# Fitting an antibody to a Glutamicibacter histidine phosphatase family protein

The target is a histidine phosphatase family protein from Glutamicibacter. The site spans helices, a strand and adjoining loops, and the binder is an antibody Fv.

Target sequence: MSEEHEPVEERWVLVRHGETAWNVANRLQGRSDVPLNSTGRQQAERAGVELSKEGPWDLVVCSPLVRAHQTAQIIADYLGIWRILEVDDLVERDYRAAEGRSTDGLSAAELEELMAQTEPEDEVVVRAVRALRKLVAENSDSRVVIVCHGTLIRLVLGALSDTPHPHVLNGQILELNTDRLHEFVQQ

Starting design: VH: EVQLVESGGGLVQPGGSLRLSCAASGFTFSDYLIHWVRQAPGKGLEWVAEFPPLSGKSYYADSVKGRFTISADTSKNTAYLQMNSLRAEDTAVYYCARAERIIEKEGSSILLNYWGQGTLVTVSS VL: DIQMTQSPSSLSASVGDRVTITCRASQSINNFLAWYQQKPGKAPKLLIYSASKLQSGVPSRFSGSRSGTDFTLTISSLQPEDFATYYCQQDDSRPLTFGQGTKVEIK

In silico complex, binder last:
């Protein structure tokens, strides 16, 4: 190994906010401003510890919702990051009339009817990809942590890979491939 | 009600030590940064240290680095400032303050929006 | 370290006067500047954050503005309770640094 440090390559990660009471209750959680529970704070701490081992980091970004704010603040404290940016278009899928509804015990038909009321998945992808592209363009050669939401992350990563992405766990850290982000074309 | 109460100030000889306490109530301690700011008699404000209770990774002004150490007992909602190798120029009223991070589109601001009453430290032979 | 140069060091004014205090940063700090008021024997009180945003509970006669690295606190109509020392403080980066203060005396 060279004794000289190599330049630190850019790296972008997406982090799903920590657990909330609505996650525990299986309630559809979009634009409602539900805070982290104690488990969610611990998940954010673990994410902060793990990311600190992979540093340095340049920037923390979050959605405007309180659960993302709280997760981002915990992570930033572990990374020694002073500045956190808020990006509106990284907000979770809007569940509209379905907001707060439990999915427990719903038949397939009932779930389909409920989800038909919500923000179309392709619209979530359009706004999220636009926001992510802007962030990458404005922060070239940076190492950035983006705190946002489970459905948004799943849909974006699925779209970029052209393959359905599995469920994203609270506090999970996922790589964002900026080449795929640049090349992506909405169909 | 958010409250911060400093204690432990007093008279000490140069080279001596003191430990200050900052007892917090009315908020979740781990959600906020705790700062120490001092003010020498008749002088302006000087930032001393920053303590994020959750991570425990403290930061210090160069004037006190290596001599002052922050610790905390989160179960007691209390931060401590251990001051060693005290010098005459460390004579000041010491304030602890809660910092709030306000996250907005252009970046987060750090607000020192709640302060304790201060505790006087006098370093004199 | 970012130096904050505050002027004037003191001023005297009458009730009802417009008072202007300036603060210059030694480098760009974007909007990351706060203004504090301190009365004798008391802890500082936050007035303005993010250069121009009024803290909750602070009278609207207080305002802040920025031009490049120059920042201004304005009291549009000085009141008797505004007798105090005022400090600017940057929160752009560690270490946090304060201006040396401006003492406002009521004639």
């Amino acid at each position: 190994m060279s004794e000289e440090h190599e330049p630190v390559e850019e790296r972008w990660v997406l982090v799903r906010h920590g657990e909330t009471a609505w996650n525990v209750a299986n309630r559809l959680q979009g634009r409602s401003d539900v805070p982290l529970n104690s488990t969610g704070r611990q998940q954010a701490e673990r994410a902060g510890v793990e990311l600190s081992k992979e540093g340095p980091w340049d920037l923390v970004v979050c959605s405007p919702l309180v659960r993302a704010h709280q997760t981002a603040q915990i992570i930033a404290d572990y990374l020694g990051i002073w500045r956190i940016l808020e990006v509106d278009d990284l907000v979770e899928r809007d569940y509209r009339a379905a907001e707060g509804r439990s999915t427990d015990g719903l038949s397939a038909a009932e779930l389909e009817e409920l989800m038909a009321q919500t923000e179309p998945e392709d619209e979530v992808v359009v706004r999220a990809v636009r926001a992510l592209r802007k962030l990458v363009a404005e922060n070239s050669d940076s190492r950035v942590v983006i705190v946002c939401h489970g459905t948004l992350i799943r849909l974006v990563l699925g779209a970029l890979s052209d393959t359905p992405h599995p469920h994203v766990l609270n506090g999970q850290i996922l790589e964002l491939n900026t080449d795929r982000l640049h090349e992506f074309v909405q169909q | 009600e958010v409250q911060l109460v400093e204690s432990g100030g007093g008279l000490v000889q140069p080279g001596g030590s003191l430990r200050l306490s900052c007892a917090a109530s009315g908020f979740t301690f781990s959600d906020y940064l705790i700062h120490w700011v001092r003010q020498a008699p008749g002088k302006g404000l000087e930032w001393v240290a920053e303590f994020p209770p959750l991570s425990g990774k403290s930061y210090y002004a160069d004037s006190v680095k290596g001599r002052f150490t922050i610790s905390a007992d989160t179960s007691k909602n209390t931060a401590y400032l251990q001051m060693n190798s005290l010098r005459a120029e460390d004579t000041a009223v010491y304030y602890c303050a809660r910092a709030e991070r306000i996250i907005e589109k252009e970046g987060s601001s750090i607000l020192l929006n709640y302060w304790g009453q201060g505790t006087l430290v006098t370093v004199s032979s | 370290d970012i130096q904050m140069t505050q002027s004037p060091s003191s001023l005297s004014a009458s009730v009802g006067d417009r008072v202007t205090i300036t603060c210059r940063a030694s480098q760009s700090i974007n909007n990351f500047l706060a203004w504090y008021q301190q009365k004798p024997g008391k802890a500082p009180k936050l007035l303005i954050y993010s250069a121009s945003k009024l803290q909750s509970g602070v009278p609207s006669r207080f305002s802040g503005s920025r031009s490049g690295t120059d920042f201004t606190l304005t009291i549009s109509s000085l009141q008797p309770e505004d007798f105090a020392t005022y400090y600017c403080q940057q929160d752009d980066s560690r270490p946090l640094t304060f201006g040396q203060g401006t003492k406002v005396e009521i004639k």

All structures and changes in binding here are computed, not measured. Residues are numbered sequentially along each chain rather than by an antibody scheme. Each step mutates the parent sequence, meaning the best design so far.

## Along the target strand and around Trp82

Problem: Heavy-chain Lys105, in CDR-H3, forms a salt bridge with target Asp88. True or false: K105Y changes predicted binding very little.

Solution: False; predicted binding deteriorates sharply. The variant has no reliable modelled placement, so there are no contacts to inspect, but the bulky ring may be hard to accommodate.

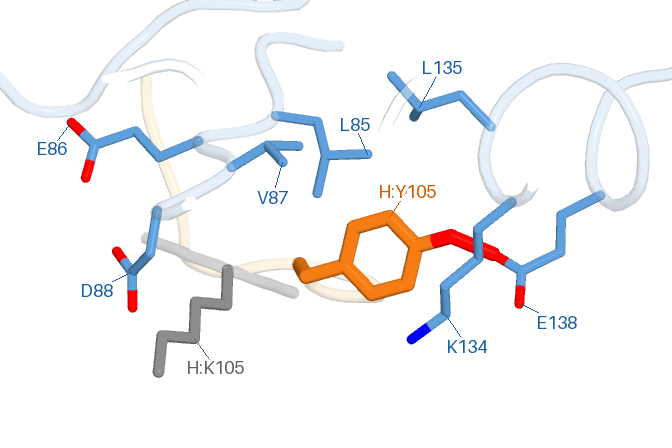
Heavy-chain K105Y, with the old side chain gray, the new one orange and target residues, including Glu86 and Asp88, blue. Here and below, any dashes link polar atoms that lie close in one sampled model; the text goes by what most predictions agree on, which may be fewer bonds.

Problem: Heavy-chain Glu50, in CDR-H2, rests against target Trp82. Would E50V make predicted binding worse or better?

Solution: Much worse. Again the complex cannot be modelled with confidence. A short, branched valine may fail to support the tryptophan as glutamate does.

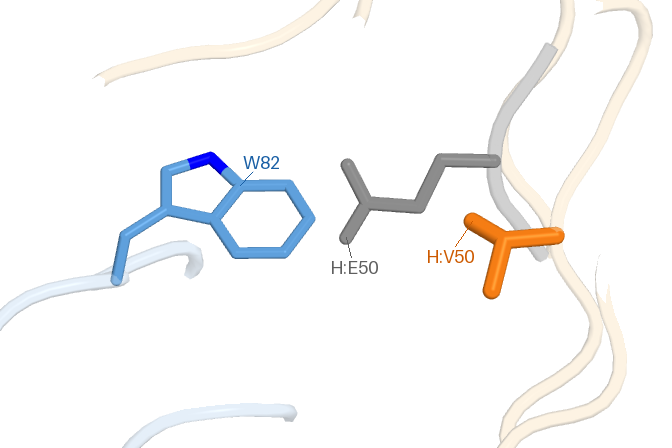
Heavy-chain E50V beside target Trp82.

Problem: The backbone of light-chain Asp91, in CDR-L3, hydrogen-bonds to target Trp82 and Arg83. Can you say whether the antibody is predicted to attach better after D91E?

Solution: No, it is predicted to attach far less well. Glutamate only grazes Trp82, and heavy-chain Glu104 loses its backbone bond to target Glu86. Since the charge is unchanged, the extra length probably disturbs the fit.

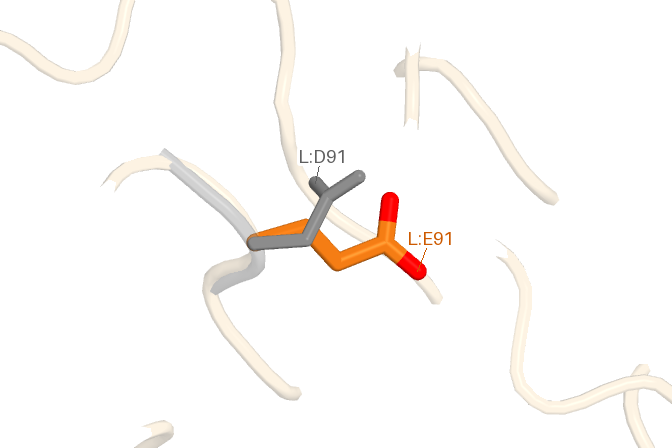
Light-chain D91E, with the old binder laid onto the new pose.

Problem: Heavy-chain Glu104 pairs backbone to backbone with target Glu86. Is the E104Q version a better predicted binder than the parent sequence?

Solution: Yes, it is the better predicted binder, and E104Q is carried forward. Glutamine keeps the same hydrogen bond, so the contacts do not explain the gain. Removing a negative charge near Glu86 may ease repulsion.

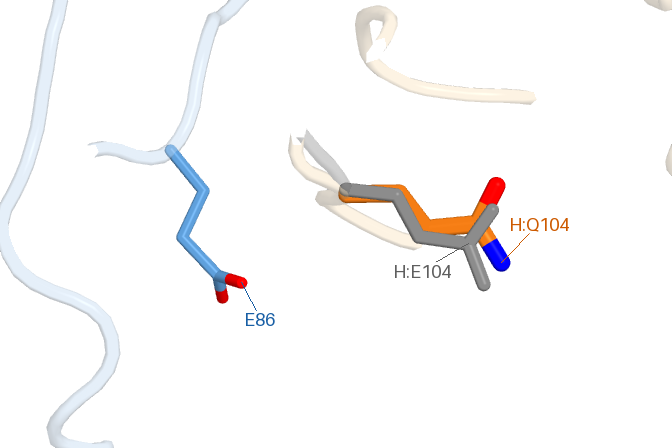
Heavy-chain E104Q beside target Glu86.

## Against the target helices

Problem: Heavy-chain Pro52, in CDR-H2, lies against target Asp77. What consequence does P52E have for predicted binding?

Solution: Predicted binding becomes weaker. Glutamate still touches Asp77, but it brings like charges together and gives up proline's rigidity, and either could account for the loss.

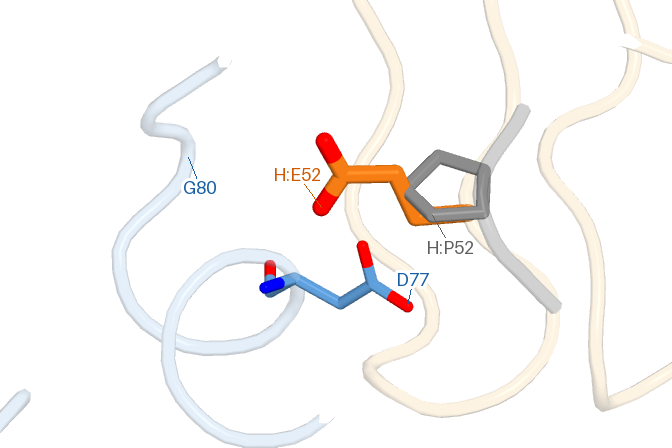
Heavy-chain P52E near target Asp77 and Gly80.

Problem: Heavy-chain Ile103 nestles among target Cys62, His69, Gln73, Ile84 and Glu86. Would I103T be expected to raise or lower binding?

Solution: Lower it, most likely, and by a lot. Threonine hydrogen-bonds to His69 and still touches Glu86, but loses the other partners. The polar bond apparently cannot replace isoleucine's larger hydrophobic surface between helix and strand.

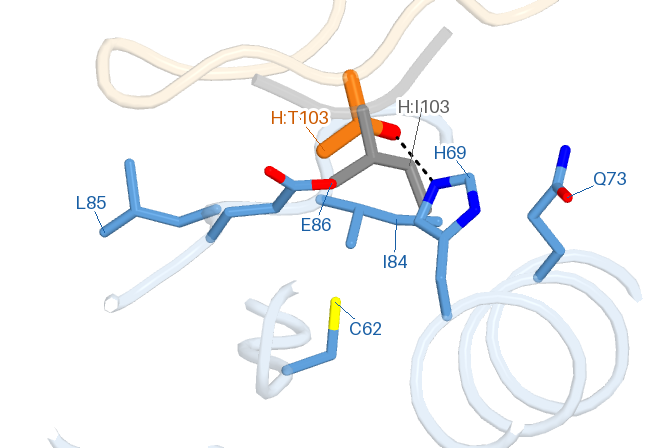
Heavy-chain I103T among target Cys62, His69, Gln73, Ile84 and Glu86.

## CDR-L3 and the tip of CDR-H3

Problem: In the current parent sequence, light-chain Asp91 bonds through its backbone to target Trp82. True or false: D91S changes predicted binding very little.

Solution: False; predicted binding deteriorates greatly. Serine loses the bond and scarcely reaches Trp82, while several heavy-chain contacts disappear. A small polar side chain seems insufficient to hold this backbone in place.

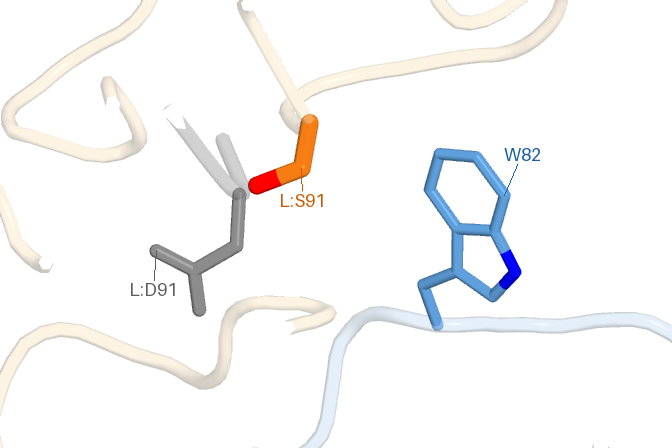
Light-chain D91S beside target Trp82.

Problem: Hypothetically, would light-chain D91F, which puts a ring at this same contact with target Trp82, make predicted binding worse or better?

Solution: Far worse. Phenylalanine merely brushes Trp82, and heavy-chain contacts rearrange. Longer, smaller and aromatic replacements all lose the bond, suggesting that aspartate's shape and charge together position the loop.

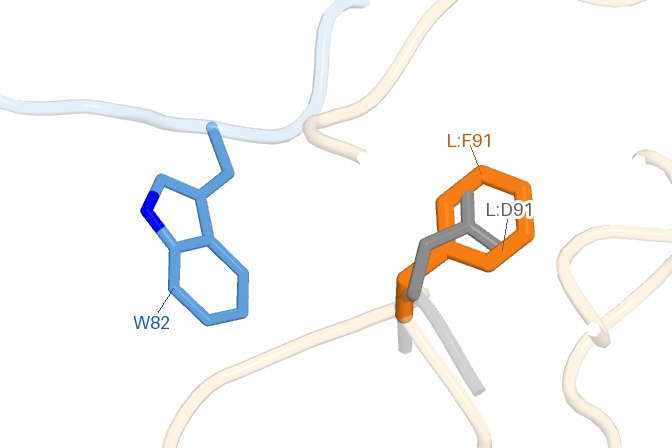
Light-chain D91F beside target Trp82.

Problem: Heavy-chain Gly107 skims target Arg83, Ile84 and Leu85. Is the antibody predicted to attach better after G107W?

Solution: No, it is predicted to attach less well. Tryptophan presses against those residues and target Leu59, but heavy-chain Ile103 loses target Cys62 and Gln73. The loop may need glycine's flexibility to seat its other residues.

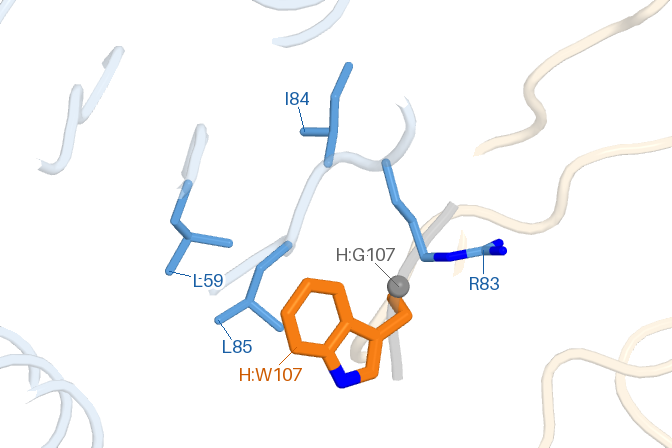
Heavy-chain G107W near target Leu59, Arg83, Ile84 and Leu85.

## CDR-H2 on the helical face

Problem: Heavy-chain Leu54 sits against target Glu45, Ile74 and Tyr78. Is the L54I version a better predicted binder than the parent sequence?

Solution: No, they are predicted to be on par, so leucine stays. Isoleucine contacts target Glu45, Ile74 and Asp77, and its backbone bonds to Tyr78. The two isomers probably fill the space about equally well.

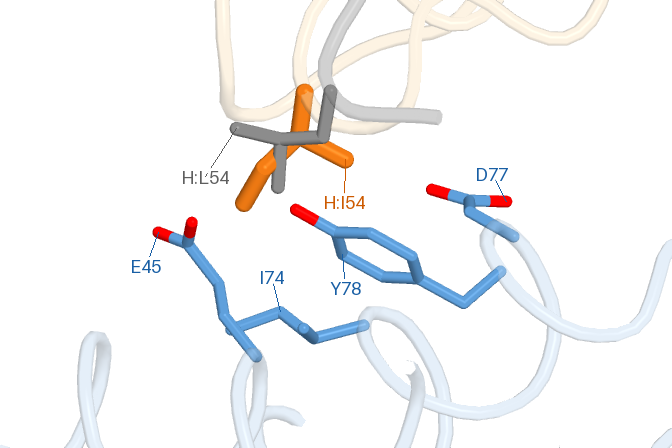
Heavy-chain L54I among target Glu45, Ile74, Asp77 and Tyr78.

Problem: Heavy-chain L54Y replaces that same leucine beside target Glu45, Ile74 and Tyr78. What consequence does it have for predicted binding?

Solution: Predicted binding becomes stronger, and L54Y joins the parent sequence. Tyrosine keeps those partners, adds target Asp77, and bonds through its backbone to Asp77 and Tyr78. Heavy-chain Ser55 also gains hydrogen bonds to Asp77. The broad ring and new bonds appear to outweigh the loss of salt bridges from heavy-chain Asp31 to target Arg41 and from heavy-chain Arg101 to target Asp77.

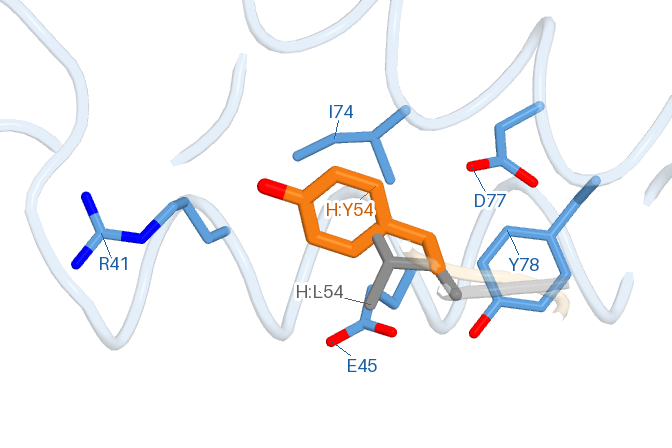
Heavy-chain L54Y among target Arg41, Glu45, Ile74, Asp77 and Tyr78.

## CDR-H3 beside the strand

Problem: Heavy-chain Glu106 makes only glancing contact with target Arg83 and Leu85. Would E106L be expected to raise or lower binding?

Solution: Neither; predicted binding stays about the same, and the mutation is not kept. Leucine touches the same residues just as lightly, so neither side chain seems to contribute much.

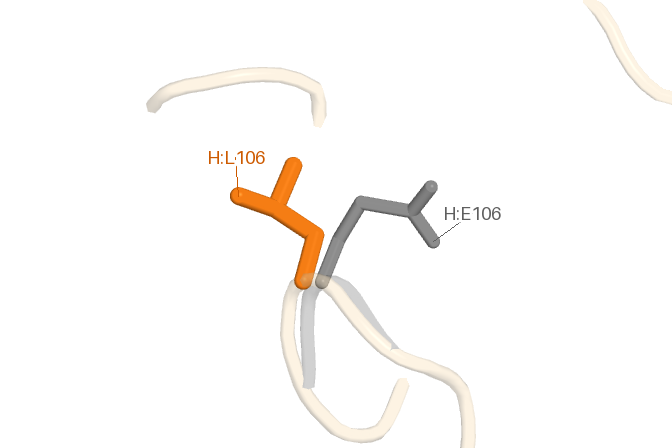
Close-up of heavy-chain E106L.

Problem: Heavy-chain Lys105 still forms its salt bridge with target Asp88. True or false: K105A changes predicted binding very little.

Solution: True, and the parent sequence keeps lysine. Alanine gives up the bridge and only grazes target Leu85 and Glu86. The bridge therefore looks dispensable, which suggests that K105Y suffers from its ring rather than the missing charge.

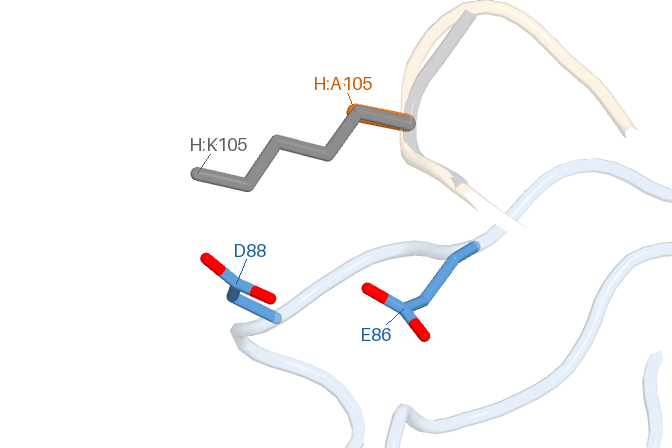
Heavy-chain K105A near target Glu86 and Asp88.

## The rim of the interface

Problem: Heavy-chain Tyr59, in CDR-H2, lightly touches target Gly80. Would Y59P make predicted binding worse or better?

Solution: Much worse, with no dependable model of the complex. Proline restricts the backbone and lacks an amide hydrogen, so it may distort the antibody strand supporting this loop.

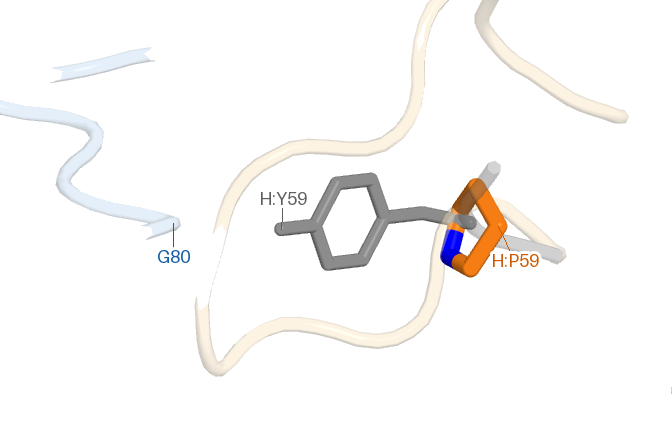
Heavy-chain Y59P, laid onto the earlier design's pose, near target Gly80.

Problem: Heavy-chain Lys57 has no consistent contact with the target. Can you say whether the antibody is predicted to attach better after K57F?

Solution: No, it is predicted to attach far less well. Phenylalanine brushes target Tyr78, Leu79 and Gly80. Heavy-chain Arg101 regains its bridge to target Asp77, but heavy-chain Tyr54 and Ser55 lose their hydrogen bonds to that residue, probably a poor exchange.

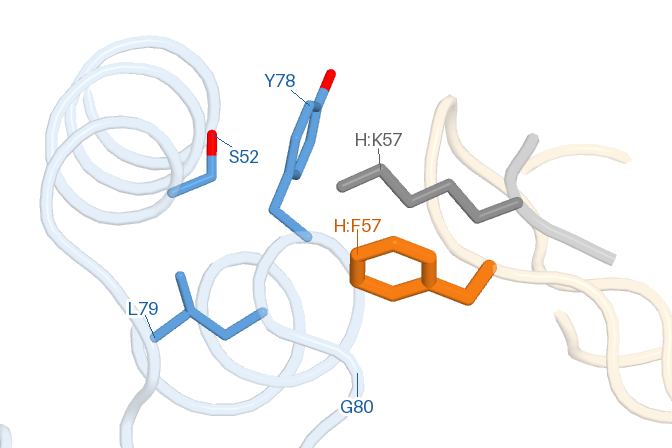
Heavy-chain K57F near target Ser52, Tyr78, Leu79 and Gly80.

Problem: Heavy-chain Gly107 still skims target Arg83, Ile84 and Leu85. Is the G107D version a better predicted binder than the parent sequence?

Solution: No, it is a far poorer predicted binder. Aspartate finds no stable partner, and contacts shift as far away as heavy-chain Tyr54, which loses target Glu45 and Tyr78. As with G107W, replacing glycine may reshape the loop and alter how the antibody sits.

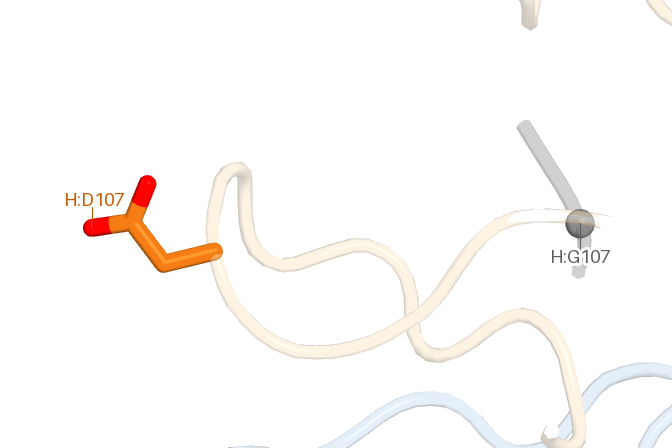
Heavy-chain G107D, with the old binder laid onto the new pose.

## The whole interface

The best design carries heavy-chain E104Q and L54Y. It is predicted to bind far better than the starting design, and its interface is modelled with confidence.

Final design: VH: EVQLVESGGGLVQPGGSLRLSCAASGFTFSDYLIHWVRQAPGKGLEWVAEFPPYSGKSYYADSVKGRFTISADTSKNTAYLQMNSLRAEDTAVYYCARAERIIQKEGSSILLNYWGQGTLVTVSS VL: DIQMTQSPSSLSASVGDRVTITCRASQSINNFLAWYQQKPGKAPKLLIYSASKLQSGVPSRFSGSRSGTDFTLTISSLQPEDFATYYCQQDDSRPLTFGQGTKVEIK

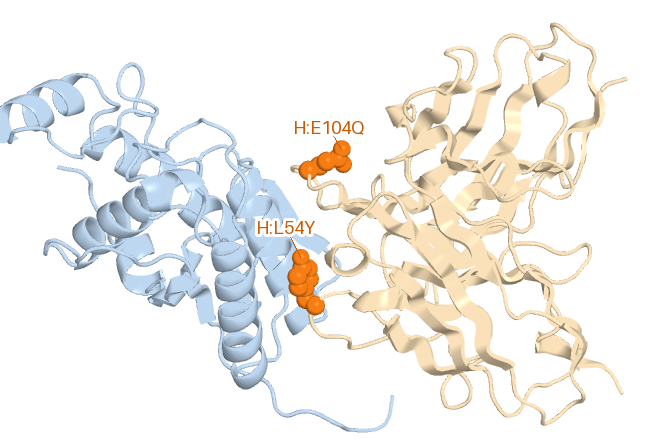
The final complex, with the target pale blue, the binder pale orange and the side chains that differ from the start as orange spheres.

Along the target strand, the predictions favor a CDR-H3 that pairs backbone to backbone, heavy-chain Gln104 with target Glu86 and heavy-chain Ser108 with target Ile84. In that loop they prefer hydrophobic isoleucine at 103, neutral glutamine at 104 and glycine at 107, while tolerating alanine at 105 or leucine at 106.

On the helices, they favor an aromatic heavy-chain Tyr54, with its backbone and neighboring Ser55 bonding to target Asp77. Around target Trp82, they favor keeping heavy-chain Glu50 and light-chain Asp91. Heavy-chain Arg101 and Ile110 and light-chain Phe32, Asp92, Arg94 and Leu96 also hold target Trp82 or Arg83, though their preferences are untested.

The predictions argue against glutamate at heavy-chain position 52, phenylalanine at 57, proline at 59 and tyrosine at 105. They also favor caution at the rim, where changing a residue that hardly meets the target can undo contacts elsewhere.